# A nanobody against a DinB family protein

The nanobody covered a patch of helix and loop on a DinB family protein from Alteromonadaceae. The helical part presented histidines and an arginine, while the neighbouring loop carried two more arginines and a phenylalanine.

Target sequence: MLDSQLEIVQQAKQFLRDIHIDEYTATVTPHFSGSAGAHMRHVLDHYLALMHGFDSGLVDYNKRNRFSEVESCPKSAMAIWDEIESWLSNICAQPMDAPLQVMSETCIFETQFAQVPSTLARELVFVSSHAIHHFSLLAVIRSLQGKTTPEYFGIAPATATFIRQQA

Starting nanobody sequence: QVQLQESGGGLVEAGGSLRLSCLGSGLVSSIDAYGWFRQAPGKEREFVASIETSDGSTNYADSVKGRFTISRDNAKNTVYLQMSSLKPEDTAVYYCAGEIGYLETVWGQGTQVTVSS

Backbone model:
Amino acid sequence: MLDSQLEIVQQAKQFLRDIHIDEYTATVTPHFSGSAGAHMRHVLDHYLALMHGFDSGLVDYNKRNRFSEVESCPKSAMAIWDEIESWLSNICAQPMDAPLQVMSETCIFETQFAQVPSTLARELVFVSSHAIHHFSLLAVIRSLQGKTTPEYFGIAPATATFIRQQA
Amino acid sequence: QVQLQESGGGLVEAGGSLRLSCLGSGLVSSIDAYGWFRQAPGKEREFVASIETSDGSTNYADSVKGRFTISRDNAKNTVYLQMSSLKPEDTAVYYCAGEIGYLETVWGQGTQVTVSS
């Protein structure tokens, strides 16, 4: 669990090291309405929601860090990833079946919420899968900007293993 | 399409008051939160205040707490920044911002506030 979680952190950090601020804040229209920075903030908001919600036992992924500077500043985003890396290293010593409650929106067409039971392990898988999803979108954004991303960026671990075995 | 237009900037003496307005037009129902930012010459743009459209919850930068009040008039699609006890350090271009959904922020063109000593 920890090794795969830390791989995601390192992918994010490498992405942030390689992108110029003008590219990070630009919106590649009409394909995207949000910048690379907006996608990164969205990923970070999920990790922060889990990290802070673990202490209270209630996780709410709809809670947002409004107007966060991580959207416009790669160095600020890097600092939050450093905090998440430290937290992941500590939390993986906890029982992976530690119970949590998650606020979940239950209806697409109207605002309805329910608390659903979950575990630390399940939510770690969720936020990391959510991160991989947005990293695949970031890879598309970078391709449209005429750039590349690290090998296997935005690819699930199982898919990367499959690709390596076919070589 | 959402557009934001600031007004109400100007020159004011230290200790004085000023009210900024931010008029929204277009699909303003898509805005989840409004914010005020400011940028002094040679400095980074900084957060001043925000208001949630859902419940009216507010947040303020420490530098303006107790002096500035953000408010919203839903009927007029307008957000206000009431500034009081103004200091020369409050001199800046003030920007209105709106967050739309999870990934988009729209910005106004800014309005100049100048506080004379």
């Amino acid at each position: 669990m920890l090794d795969s979680q830390l791989e995601i952190v390192q992918q994010a950090k490498q992405f942030l090291r390689d992108i110029h601020i003008d590219e990070y804040t630009a919106t590649v229209t009409p394909h995207f309405s949000g910048s690379a920075g907006a996608h990164m903030r969205h990923v970070l908001d999920h990790y922060l929601a889990l990290m802070h919600g673990f202490d209270s036992g209630l996780v709410d992924y709809n809670k947002r860090n409004r107007f966060s500077e991580v959207e416009s500043c790669p160095k600020s985003a890097m600092a939050i990833w450093d905090e998440i890396e430290s937290w992941l290293s500590n939390i993986c010593a906890q029982p992976m079946d530690a119970p949590l409650q998650v606020m979940s929106e239950t209806c697409i067409f109207e605002t309805q919420f329910a608390q659903v039971p979950s575990t630390l392990a399940r939510e770690l898988v969720f936020v990391s899968s959510h991160a991989i999803h947005h990293f695949s979108l970031l890879a598309v954004i970078r391709s449209l900007q005429g750039k590349t991303t690290p090998e296997y960026f935005g690819i699930a671990p199982a898919t990367a293993t499959f690709i390596r075995q076919q070589a | 399409q959402v557009q934001l237009q600031e007004s109400g900037g100007g020159l004011v003496e230290a200790g004085g008051s000023l009210r900024l307005s931010c008029l929204g037009s277009g699909l303003v129902s898509s805005i989840d939160a409004y914010g005020w930012f400011r940028q002094a010459p040679g400095k980074e743009r900084e957060f001043v205040a925000s208001i949630e459209t859902s419940d009216g919850s507010t947040n303020y930068a420490d530098s303006v707490k107790g002096r500035f009040t953000i408010s919203r008039d839903n009927a007029k699609n307008t957000v206000y920044l009431q500034m009081s006890s103004l200091k020369p350090e409050d001199t800046a271009v003030y920007y209105c911002a709106g967050e739309i959904g999870y990934l988009e922020t729209v910005w106004g063109q800014g309005t100049q506030v100048t506080v004379s000593s």

Numbering runs sequentially along each chain and follows no antibody scheme. At the outset, binder A33, F37, S50, A97 and E99 surrounded target F67. Binder E52 formed a salt bridge with target R66, and E99 with both R64 and R66. Further along CDR3, Y102 and L103 lay against the helix bearing target H42.

All structures and changes in binding were computed, with nothing measured in the laboratory. Each trial began from the best design so far, called the parent.

## Trial 1: L103F

L103F amounted to a downgrade in predicted binding. The CDR3 leucine had rested on target A38, H39 and H42, and with phenylalanine no reliable pose emerged. The larger, rigid ring may have fitted this helical surface poorly.

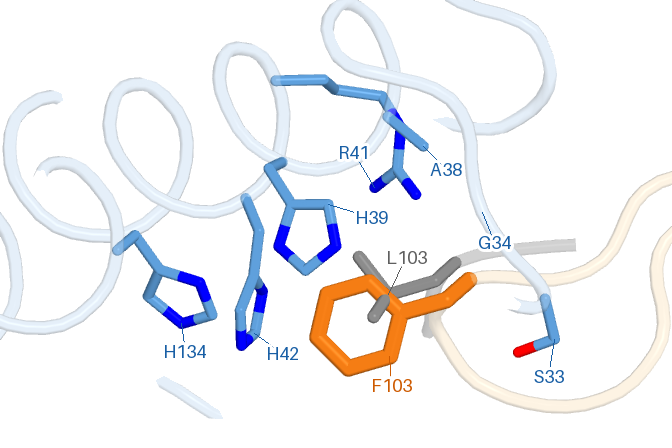
L103F near target A38, H39 and H42, with the old side chain gray, the new one orange and target residues blue. Throughout, dashed lines are the polar contacts of just the one model drawn; a bond that most other predictions lack is treated as absent in the text.

## Trial 2: A33E

With A33E, the nanobody was predicted to bind far more loosely. The CDR1 alanine had touched target R66 and F67, but the variant could not be placed with confidence. Although glutamate can pair with arginine, its size and charge probably sat badly beside the phenyl ring.

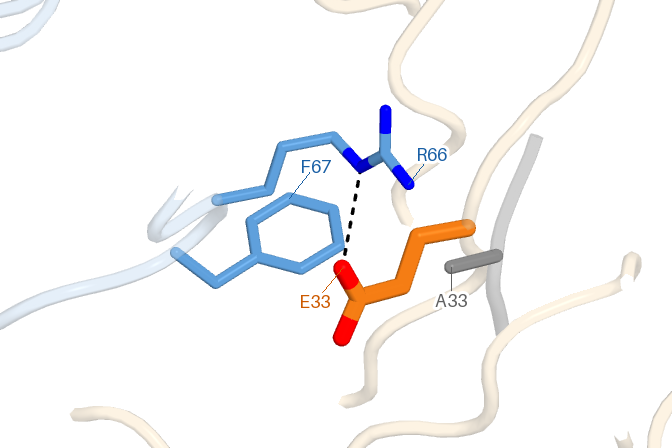
A33E beside target R66 and F67.

## Trial 3: I31V/Y102K

Judged against the parent, I31V/Y102K greatly improved predicted binding, and both swaps were carried forward. Position 31 in CDR1 made no consistent contact before or after. Lysine 102 kept the tyrosine's backbone hydrogen bond to target R41 and its packing on H42, but exchanged contact with R64 for contact with N62, including a hydrogen bond to that residue's backbone.

Target R64 meanwhile gained packing from binder E99 and hydrogen bonds from T105 and the E104 backbone. Removing the ring may have let CDR3 close around this arginine.

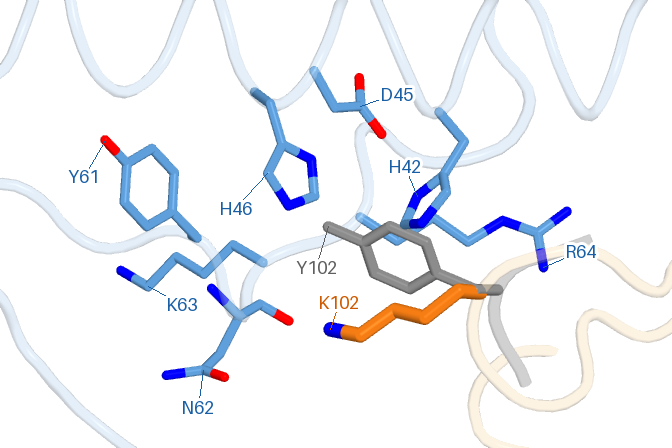
Y102K among target H42, N62 and R64.

## Trial 4: G35A/G101L

Once the binder acquired G35A/G101L, the modelled complex was far less stable. Binder G35 had only grazed target F67, while the G101 backbone had hydrogen-bonded to target R64. No dependable pose remained. Either glycine may have occupied a space too tight for a side chain, but the effects could not be separated.

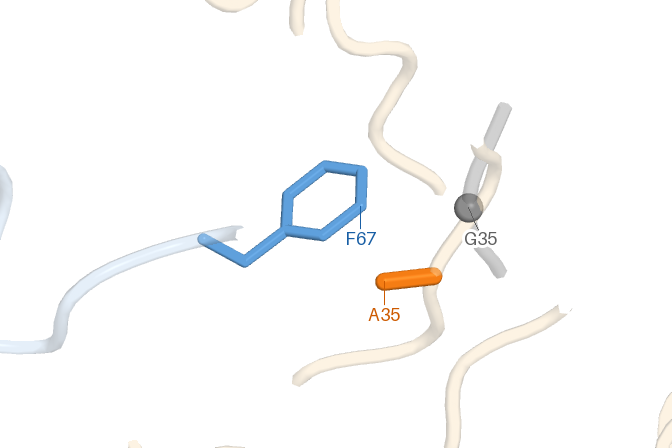
G35A next to target F67.

## Trial 5: G101S/L103D

G101S/L103D made predicted binding much weaker. The binder shifted, and position 101 lost its bond to target R64. Leucine 103 had lain against target H39, H42 and H134, whereas aspartate formed a salt bridge with R41, close to the like charge of E71. Binder K102 also left target H42, although T105 gained contact with target F67. The new interactions apparently did not repay the losses.

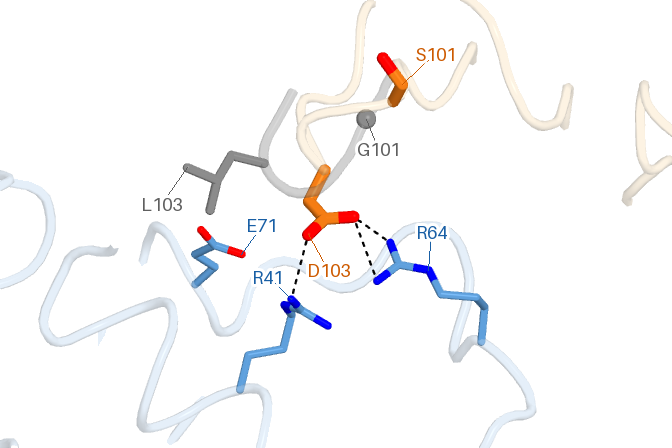
G101S/L103D with target R41, R64 and E71, the old binder laid onto the new pose.

## Trial 6: A33L/K102V

A33L/K102V was a large downgrade in computed binding. Leucine 33 added contact with target F67, and binder D32 gained a salt bridge to target R66. Valine 102, short and nonpolar, still touched target R41 and H42 but no longer reached N62, and binder E99 and E104 lost their hold on target R64. These losses suggested the valine as a cause without clearing the leucine.

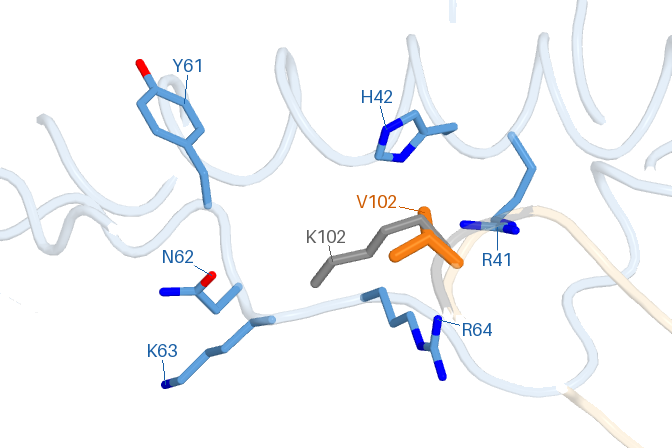
K102V near target R41, H42, N62 and R64.

## Trial 7: A33W/G101Q

Carrying A33W/G101Q, the nanobody was expected to bind far more loosely. Binder A33 had packed against target R66, and G101 had bonded to target R64 through its backbone. The variant had no trustworthy pose, so crowding at either site remained a conjecture.

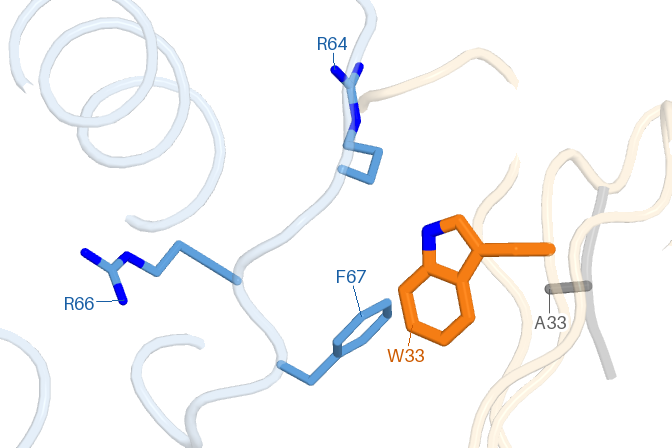
A33W with target R64, R66 and F67.

## Trial 8: K102Y

Compared with the parent, K102Y sharply diminished predicted binding. The restored tyrosine hydrogen-bonded to target N62, but lacked lysine's bond to the N62 backbone and again leaned on R64. The contacts that binder E99, E104 and T105 had gained with that arginine disappeared. Because V31 was still present, this reversal pointed to lysine as the main source of the gain in trial 3.

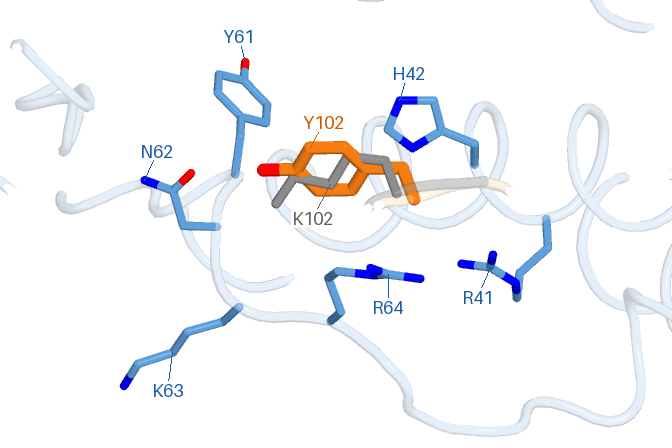
K102Y among target H42, N62 and R64.

## Trial 9: S50L

With S50L in place, the complex was predicted to be more stable, and this design became the parent. Both serine and leucine at this CDR2 position packed against target F67, so the gain came with no new partner. Leucine plausibly offered the aromatic ring a broader, more hydrophobic surface than the small, polar serine had.

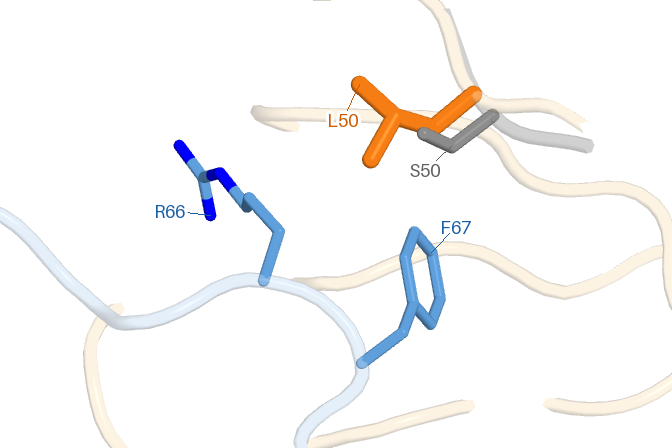
S50L beside target R66 and F67.

## Trial 10: Y34W

Y34W made little difference to predicted binding, and the parent was retained. Both aromatic residues at this CDR1 position merely brushed target F67, consistent with a minor role in recognition.

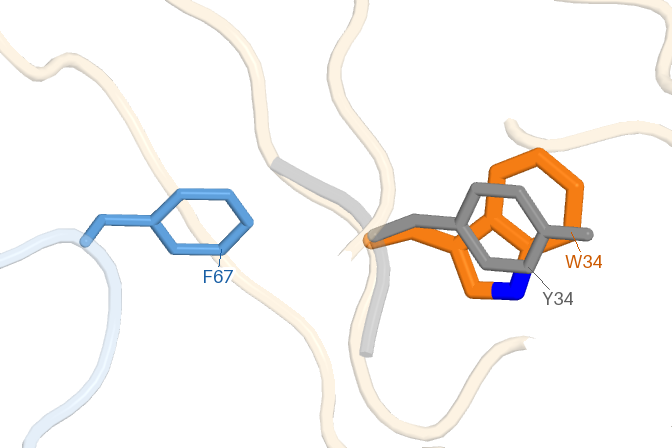
Y34W near target F67.

## Trial 11: A33W/A97F

A33W/A97F proved a severe downgrade in modelled binding. Binder A33 had touched target R66, and A97 target F67. With two large rings in their place, no convincing pose was found. The pair probably filled space the target loop needed, though neither swap was tested alone.

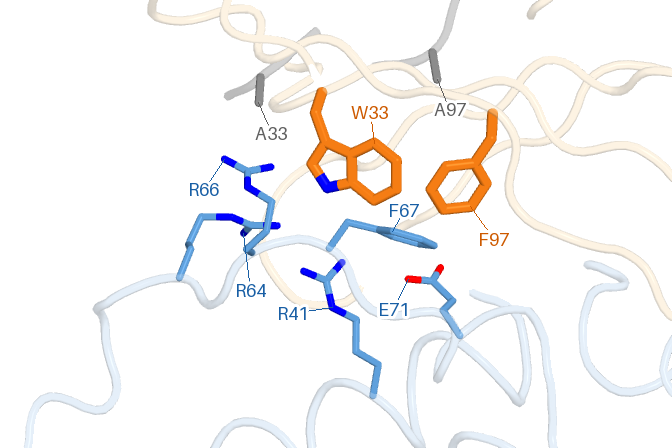
A33W/A97F with target R64, R66 and F67.

## Trial 12: G35I

The G35I binder was predicted to hold the target far more loosely. Where glycine had scarcely met target F67, isoleucine packed against R66, and binder A33 lost its own contact there. Target F67 parted from binder F37 and L50 and met F47 instead. The branched side chain seemed to have displaced the target ring from its pocket.

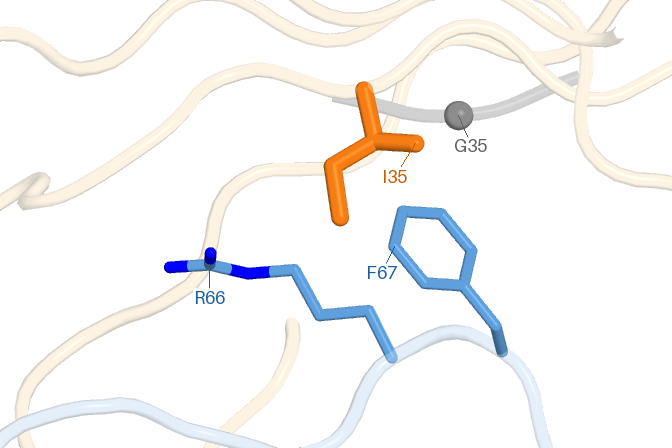
G35I beside target R66 and F67.

## Trial 13: E99R

Set against the parent, E99R greatly reduced predicted binding. The glutamate had packed along the target loop, formed salt bridges with R64 and R66, and hydrogen-bonded to the F67 backbone. Arginine yielded no reliable pose. A positive charge between two target arginines probably cost much more than was saved by ending the repulsion from nearby target E71.

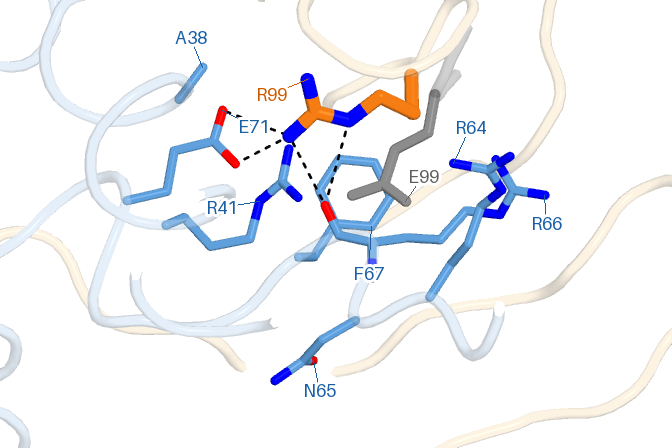
E99R among target R64, R66, F67 and E71.

## Trial 14: E104R

After E104R, the computed complex was much less stable. Glutamate had rested on target S33 and bonded through its backbone to R64, whereas arginine only skimmed S33. Binder K102 traded its bonds to target R41 and N62 for contacts with R64, while binder E99 stopped packing on R64 and gained a salt bridge to R41. Added positive charge near this basic surface may have rearranged CDR3.

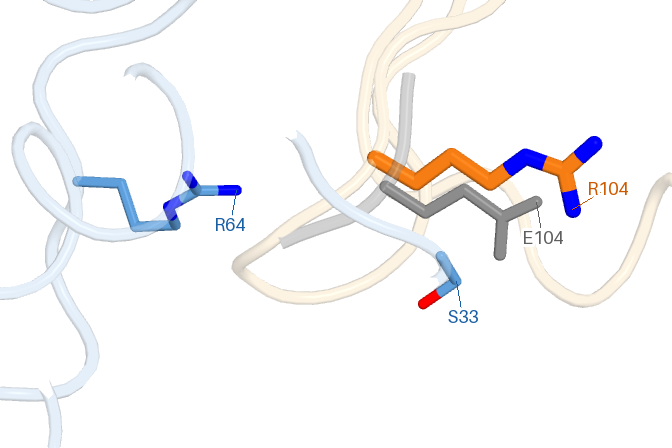
E104R with target S33 and R64.

## Trial 15: V28T/K102P

V28T/K102P made expected binding far weaker. Position 28 in CDR1 had no lasting contact in either form. Proline 102 lost the bond to the target N62 backbone and lay against R64, which lost packing from binder E99 and hydrogen bonds from E104 and T105. New contacts from binder D32 to target R64 and from T105 to target F67 evidently did not compensate.

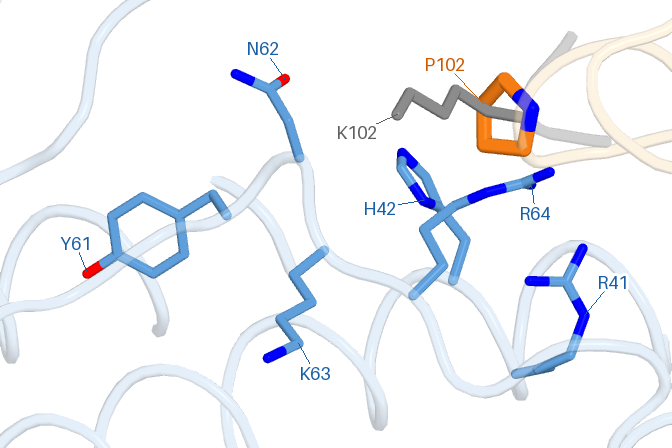
K102P near target H42, N62 and R64.

## Trial 16: K102P

K102P alone was a large downgrade in predicted binding, so the loss did not require V28T. Proline kept the backbone bond to target R41 and the contact with H42, but had no donor for the N62 backbone. It again settled against target R64, which lost its salt bridge with binder E99 and its bond to the E104 backbone.

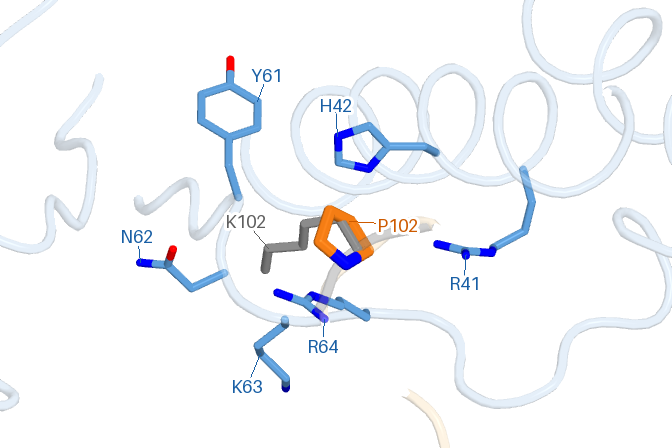
K102P with target R41, H42, N62 and R64.

## The resulting design

The best design carried I31V/Y102K/S50L and was predicted to bind far better than the starting nanobody, with a confidently modelled interface.

Final sequence: QVQLQESGGGLVEAGGSLRLSCLGSGLVSSVDAYGWFRQAPGKEREFVALIETSDGSTNYADSVKGRFTISRDNAKNTVYLQMSSLKPEDTAVYYCAGEIGKLETVWGQGTQVTVSS

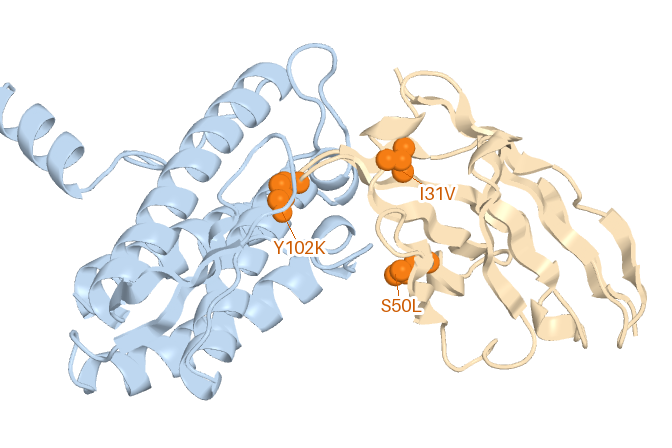
The final complex, with the target pale blue, the binder pale orange and the I31V, S50L and Y102K side chains as orange spheres.

## What this target wants from a binder

The predictions favored acidic partners for the target's loop arginines, with binder E99 bridging R64 and R66 and binder E52 pairing with R66. Around target F67 they favored a hydrophobic pocket made of binder F37, L50 and A97, with small residues at 33 and 35 apparently leaving room for the loop.

In CDR3, lysine was the preferred residue among those tried at 102. It reached the target N62 backbone while binder E99, G101, E104 and T105 held target R64. Leucine at 103 suited the helical surface of target A38, H39 and H42.

The predictions disfavored arginine at binder 99 or 104, glutamate at 33, isoleucine at 35, tyrosine or proline at 102, and phenylalanine at 103. Bulky hydrophobic residues at 33 or 97, replacements for G101, alanine at 35, valine at 102 and aspartate at 103 also appeared in much poorer designs, but only in paired swaps, so the case against each was less certain.